Designing a helical minibinder for a Fusobacterium nucleatum toxin domain

How can a small protein grip a surface crowded with long, flexible, positively charged side chains? The site on this target, the polymorphic toxin type 50 domain-containing protein from Fusobacterium nucleatum, mixes lysines and arginines with acidic groups and small hydrophobic patches. A binder has to meet that chemistry while competing with water. The structures and binding effects described here all come from computation, and none is measured.

Target sequence: GINNTTQVTSQNPNASINKTQSGKVPLNVGKQGKHVVGHPNYIAGRSEVTDMQTASNILNDFQGTGQKIERDGKILKEIVDTQGKYTGVFVDEKTGQRSITSRFTIHYDSKGTAHIVPANPNPK

The starting binder has 67 residues and meets the target with two helices: MTEVERQHAALDQLEVDLDDLENSLLAQRSGSSSTASRAYLIREITRTDRQIEAAKTRIIEIDRANA

Computed backbone of the complex, before any changes:
């Protein structure tokens, strides 16, 4: 690798997220699958992303562009607004109400991966 | 140990627990598991996800108070 760090120095070499030292944080397919109808891990009643490709596209296009929440060098979440480029279904936890949203939370995990969950289209 | 350090430690452990549950769920879809086993795993995954979100929310609340 270059200089004892990651080999892929063409990636984002360092950022406020805990795994961007070598570049973009990759999608966790297993965690994402809980939110994709038809995936083996799918769990009904949660917010939904259309398919795995949409989740990958959101992560690739919007990672680093949103409101980051981090502490002690560990990024926890990032809230992105795709402004209609990608949509998903937000499911209100209390009511089960479904609404179309272009807002997503990128959930970062301690394994250096992330997954995408639709967020409330009208926060607050 | 500070509250925020406690919450980060909890997140690390919860992620390990969640991985184990998710892998168990995936393995069961290919096998001979009973419906009760799948329902148990889904319930435990949901509880663990909520605990993770609660821990993250707590850290965010602490961070906002310090900003």
């Amino acid at each position: 690798g270059i200089n004892n760090t990651t080999q892929v120095t063409s990636q984002n070499p360092n950022a406020s997220i805990n795994k961007t030292q070598s570049g973009k944080v990759p999608l966790n397919v297993g965690k994402q699958g809980k939110h994709v109808v038809g995936h083996p891990n799918y769990i009904a009643g949660r917010s939904e992303v259309t398919d795995m490709q949409t989740a990958s596209n959101i992560l690739n296009d919007f990672q680093g562009t949103g409101q980051k929440i981090e502490r002690d060098g560990k990024i926890l979440k990032e809230i992105v607004d795709t402004q209609g480029k990608y949509t998903g279904v937000f499911v209100d936890e209390k009511t089960g109400q479904r609404s179309i949203t272009s807002r997503f939370t990128i959930h970062y995990d301690s394994k250096g991966t992330a997954h995408i969950v639709p967020a409330n289209p009208n926060p607050k | 140990m500070t509250e925020v350090e406690r919450q980060h430690a909890a997140l690390d452990q919860l992620e390990v627990d969640l991985d184990d549950l998710e892998n168990s769920l995936l393995a069961q879809r290919s096998g001979s598991s009973s419906t009760a086993s799948r329902a148990y795993l889904i319930r435990e995954i949901t509880r663990t996800d909520r605990q993770i979100e609660a821990a993250k929310t707590r850290i965010i609340e602490i961070d906002r108070a310090n900003a």

Each step mutates the best design so far and is compared with it. Mutations are always in the binder, and target residues are marked as such.

1. What do T46N and D63A do in the second helix, where T46 hydrogen-bonds to target R46 and D63 forms a salt bridge with target R71? The pair is predicted to be advantageous and is carried forward. N46 keeps the hydrogen bond, A63 rests against target R71, and binder H8 gains contact with target D72. The lost salt bridge seems dispensable, perhaps because it is exposed to water, though neither mutation can be credited alone.

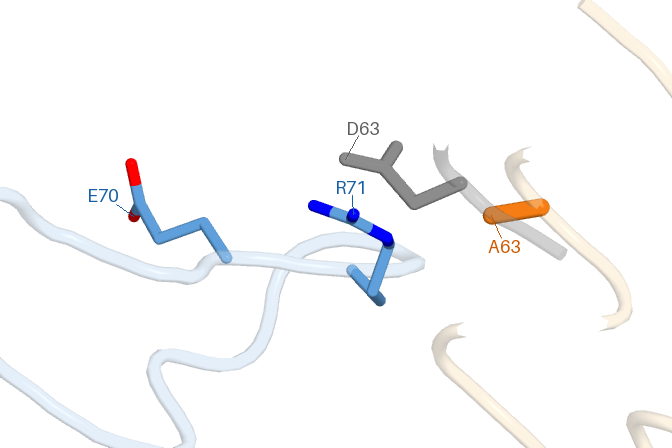
D63A beside target E70 and R71, with the old side chain gray, the new one orange and target residues blue. Dashes in these pictures mark polar contacts in a single prediction; the discussion ignores those that don't recur across predictions.

2. How does the first helix respond to L11F and E22D, given that L11 grazes target L76 and E22 forms salt bridges with target K31 and K34? Predicted affinity decreases sharply, and both are discarded. The variant has no reliable placement on the target. The shorter aspartate may meet the lysines poorly, or the phenylalanine may crowd the interface.

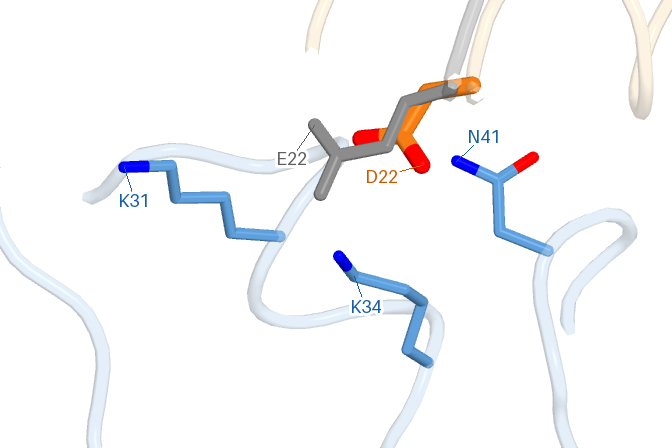
E22D with target K31, K34 and N41.

3. H8 lies against target D72 and hydrogen-bonds to it, while R50 has no lasting contact at this stage. What follows from H8F and R50K? This design ranks higher and becomes the best so far. F8 leans on target K74, K50 brushes target E93, and binder K56 gains contact with target L76. An aromatic ring may suit the lysine's hydrocarbon stem, although R50K could also contribute.

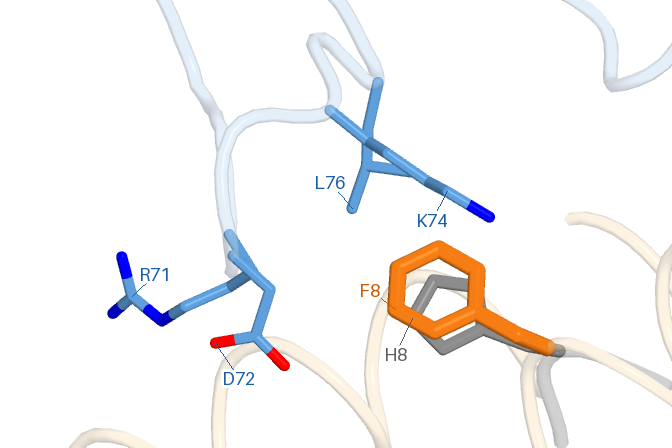
H8F among target R71, D72, K74 and L76.

4. What about E15L and A36V, where E15 pairs with target K31 close to the like charge of target D109, and A36 has no regular partner? The combination is predicted to be severely damaging and is dropped. L15 touches target D109, V36 stays clear of the target, and binder K56 loses its hydrogen bond to the backbone of target Y108. In this pose the salt bridge may be worth more than relief from repulsion, but valine could also weaken the helix.

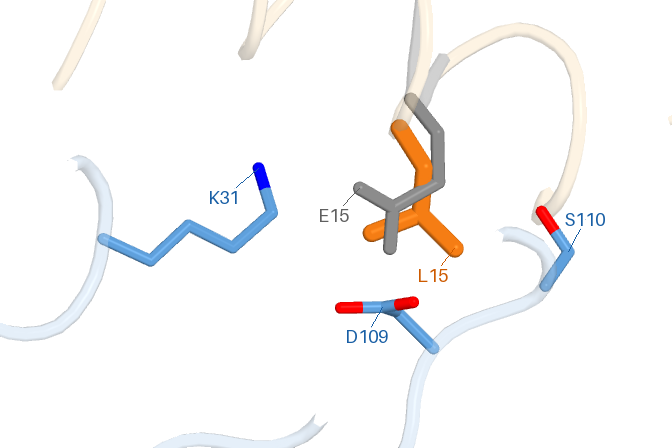
E15L near target K31, D109 and S110.

5. I42 sits against target I43, and K56 touches target L76 and hydrogen-bonds to the backbone of target Y108. What happens with I42R and K56P? The variant ranks far lower and is set aside. No dependable pose emerges. Proline probably disrupts the second helix, and arginine puts a charge at a hydrophobic contact, so either could be responsible.

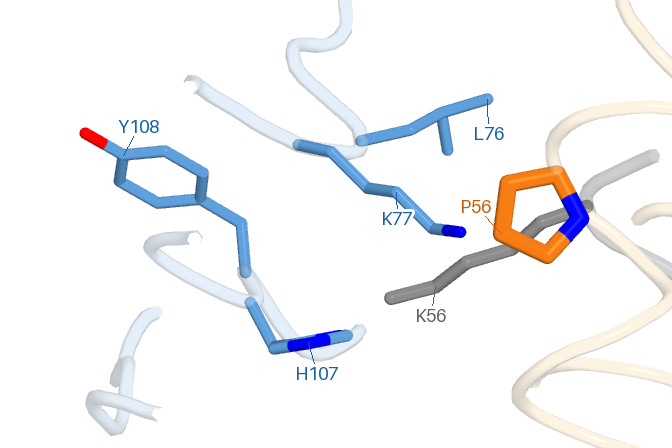
K56P, overlaid on the earlier design's pose, with target L76, K77, H107 and Y108.

6. How do L14R, R29L and N46T fare, when L14 has no persistent contact, R29 lies on target P40 and N46 hydrogen-bonds to target R46? Predicted affinity increases greatly, and all three are kept. R14 still has no steady partner, the restored T46 keeps the hydrogen bond, and L29 settles against target N41 as the binder shifts. Binder D12 now pairs with target R71 and K74, and E15 switches from target K31 to K74. Binder F8 leaves target K74, and D19 loses its salt bridge to target K111. The gain plausibly comes from this new seating, which cannot be traced to one mutation.

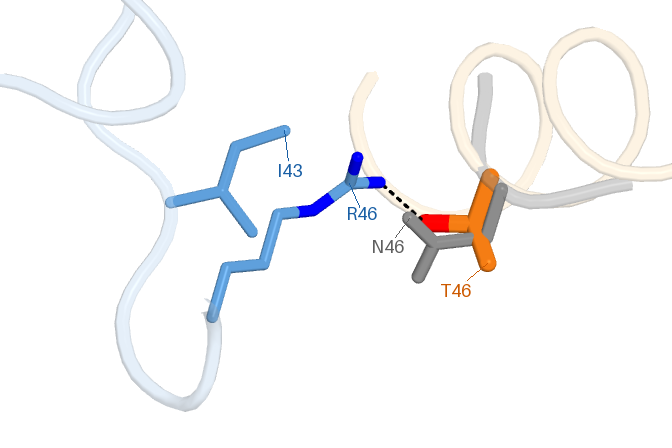
N46T beside target I43 and R46.

7. E15 now pairs with target K74, and E22 with target K31 and K34. What is the effect of E15S and E22Q? They are predicted to be tolerated, without a gain, so the design from step 6 stays. S15 only skims target S110, while Q22 hydrogen-bonds to target K34. Neither charge appears essential in this pose, and glutamine may substitute because it keeps glutamate's reach and polarity.

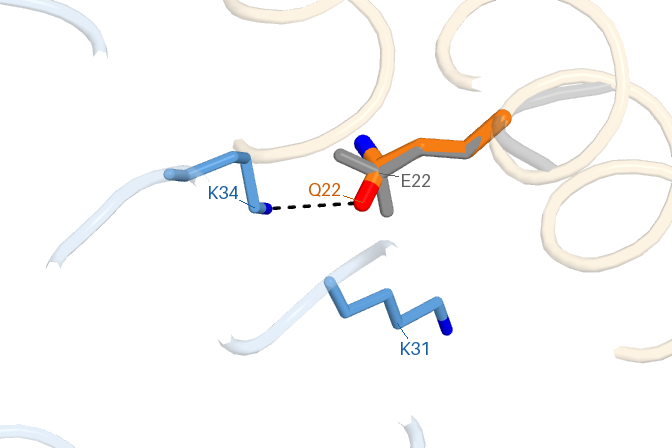
E22Q with target K31 and K34.

8. What comes of E15L, E53D and I60H, where E15 pairs with target K74, E53 bonds to target K77 and H107, and I60 covers target I69, E70 and L76? Predicted affinity is essentially unchanged, and none is adopted. L15 brushes target S110, D53 keeps the salt bridge to target K77, H60 touches target I69, and binder K56 adds contact with target K77. These positions seem to have some latitude. The contrast with step 4 may reflect the shifted pose or the absence of A36V.

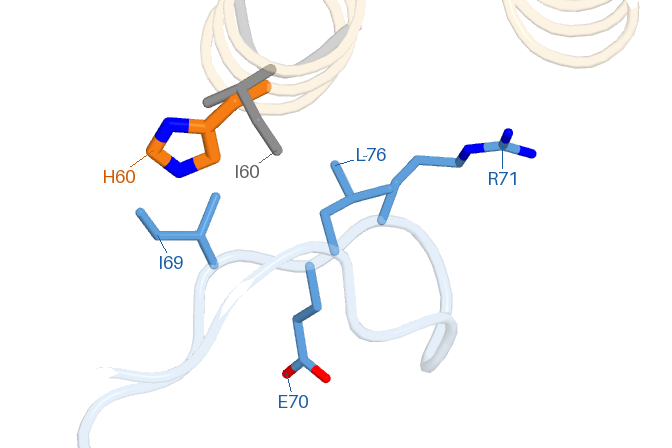
I60H among target I69, E70, R71 and L76.

9. The backbone of S30 hydrogen-bonds to target N41, and I59 rests on target R71 and L76. How do S30N and I59V compare? The variant ranks about level, leaving the best design so far in place. N30 keeps the bond and also touches target P40, while V59 retains isoleucine's partners. That fits a bond made by the main chain and a conservative hydrophobic swap.

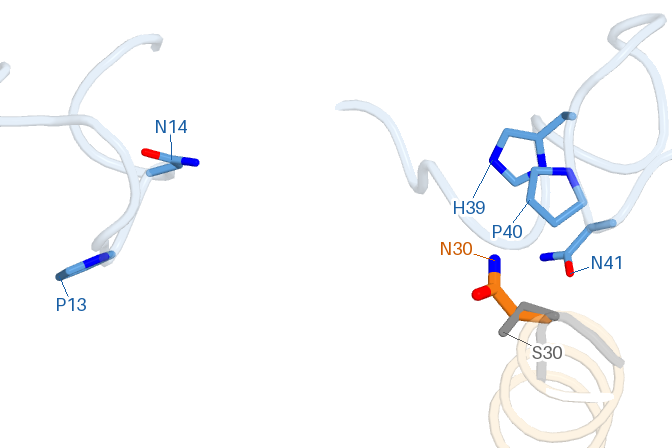
S30N near target P13, N14, H39, P40 and N41.

10. What do F8L and L29K do at opposite ends of the first helix, where F8 lies along target R71 and L29 against target N41? Together they are predicted to be highly damaging and are rejected. The binder's position becomes uncertain. Losing the flat ring or adding a charge at position 29 might each loosen one end.

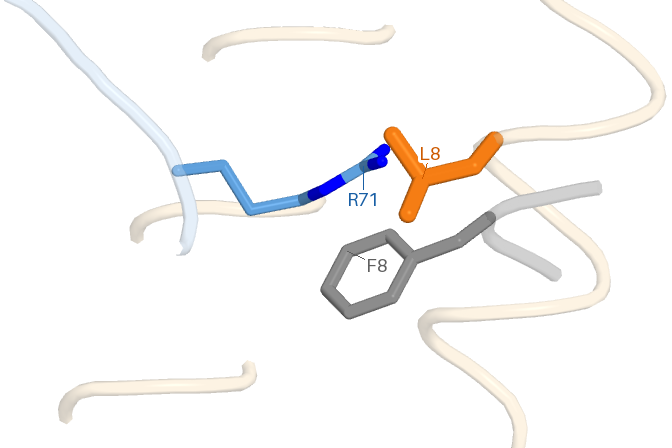
F8L, overlaid on the earlier design's pose, with target R71.

11. F8 touches target R71, D12 pairs with target R71 and K74, and E22 pairs with target K31 and K34. Where do F8Y, D12E and E22R lead? Predicted affinity decreases steeply, so they go no further. There is no trustworthy pose to inspect. Arginine facing the target's lysines is the likeliest cause, though the other mutations may share the blame.

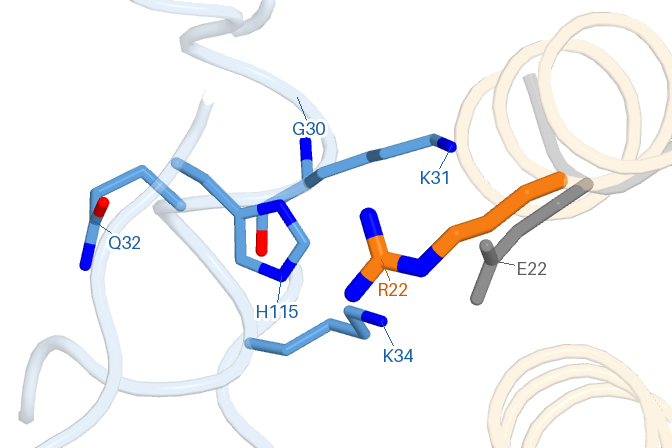
E22R, overlaid on the earlier design's pose, with target G30, K31, Q32, K34 and H115.

12. What results from F8H, L26N and L29R, with F8 on target R71, L26 against target K31, K34 and N41, and L29 on target N41? The design ranks much lower and is not kept. The binder moves: H8 returns to target D72, R29 returns to target P40, and N26 makes only glancing contact with target P40 and N41. Binder D19 regains target K111, but D12 and E15 lose their salt bridges. This resembles the arrangement before step 6, suggesting that the replaced hydrophobic residues help hold the newer one.

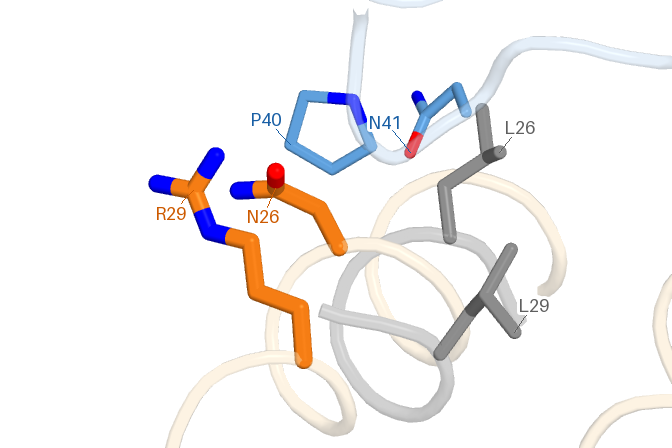
L26N and L29R near target P40 and N41, with the old binder overlaid on the new pose.

13. E22 pairs with target K31 and K34, L26 nestles against those lysines and target N41, and K56 bonds to the backbone of target L76 and Y108. How do E22F, L26Y and K56H turn out? The set is predicted to be strongly damaging and is abandoned. No convincing complex forms in the model. Aromatic rings on neighboring turns may crowd the target's lysines, and histidine may fit poorly against its backbone.

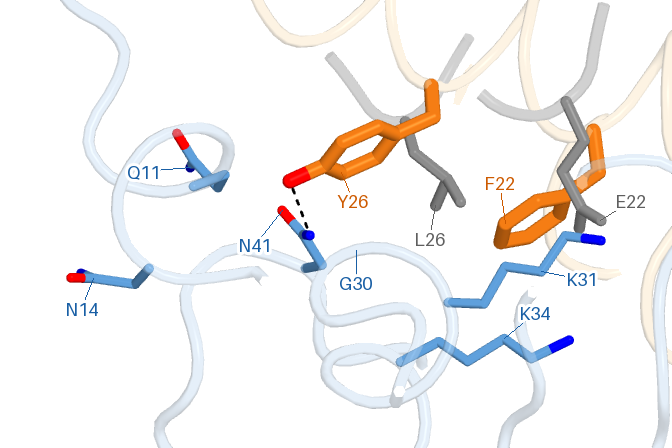
L26Y and E22F with target Q11, N14, G30, K31, K34 and N41.

14. What happens with F8Y and K56Q, where F8 contacts target R71, and K56 touches target L76 and bonds to the backbone of target L76 and Y108? They are predicted to be tolerated, but do not displace the best design so far. Y8 stays on target R71, and Q56 stays on target L76 without the backbone bonds. Binder E15 loses target K74, and E53 its bond to target H107. Keeping a ring at position 8 and a long polar side chain at 56 apparently suffices, which makes F8Y an unlikely culprit in step 11.

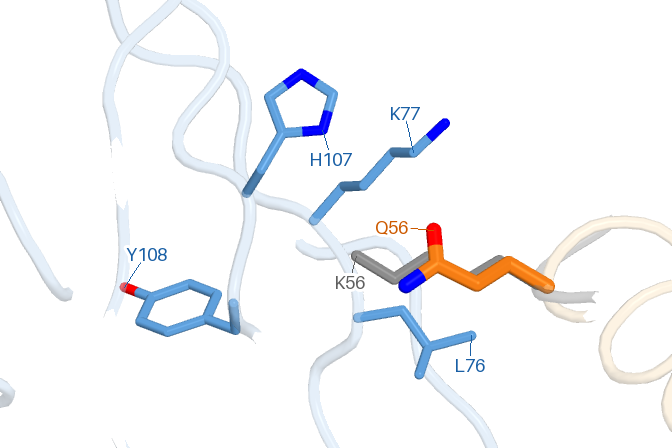
K56Q beside target L76, K77, H107 and Y108.

15. L29 contacts target N41, and D49 forms salt bridges with target K34 and R46. What do L29M and D49E bring? Predicted affinity decreases markedly, and neither is retained. E49 keeps the salt bridges, but M29 moves to target P40, the binder shifts, and its D12 and E15 lose target K74. As in step 12, replacing L29 accompanies a changed pose, although the longer acid could also push the binder aside.

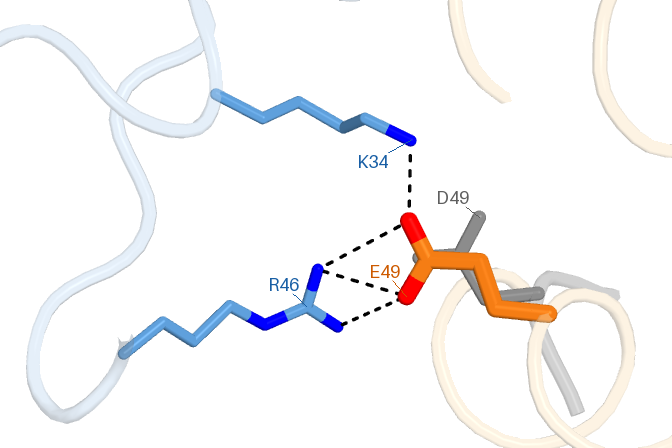
D49E with target K34 and R46.

16. What about D19N and K56D? D19 pairs with target K31, bonds to target S110 and touches target K111, close to target D109, while K56 bonds to the backbone of target L76 and Y108. The variant ranks lower and is passed over. N19 hydrogen-bonds to target K31 and S110, and D56 touches target K77 without the backbone bonds. Binder E15, E53 and I60 also lose contacts. Since glutamine is tolerated at 56, aspartate's shortness or charge may be the problem, as may the lost salt bridge at 19.

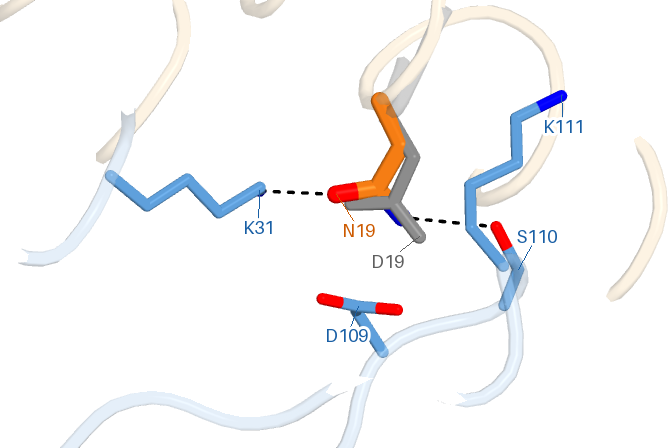
D19N among target K31, D109, S110 and K111.

The best design overall comes from step 6 and carries H8F, L14R, R29L, R50K and D63A. It ranks far higher than the start, and its interface is predicted with confidence.

Final sequence: MTEVERQFAALDQREVDLDDLENSLLAQLSGSSSTASRAYLIREITRTDKQIEAAKTRIIEIARANA

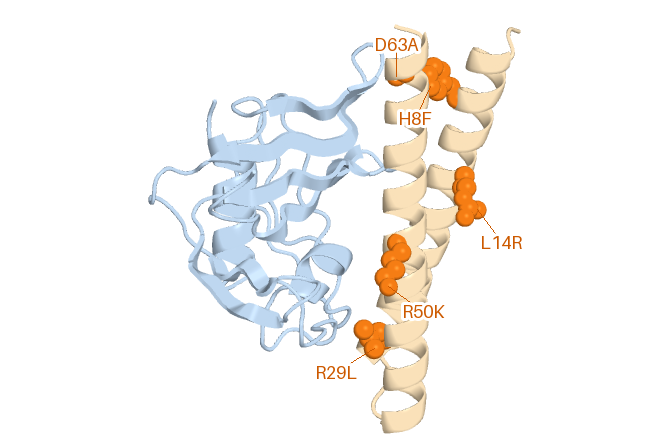
The final complex, with the target pale blue, the binder pale orange and side chains that differ from the start shown as orange spheres.

So what does this target want from a binder? Although no mutation is tested alone, the predictions favor acids facing its positive charges: binder D12 at target R71 and K74, D19 at target K31, E22 at target K31 and K34, D49 at target K34 and R46, and E53 at target K77. They also favor an aromatic ring at binder position 8 against target R71, leucines at 26 and 29 near target N41, and lysine or glutamine at 56 beside target L76. Binder I42, T46, I59, I60 and A63 complete the second helix's contact surface.

In the final pose there is room for variation at binder positions 15, 30, 53, 59 and 60, and glutamine can serve at 22. The predictions argue against shortening 22 or making it positive or aromatic, replacing either leucine at 26 and 29, and putting proline, histidine or aspartate at 56.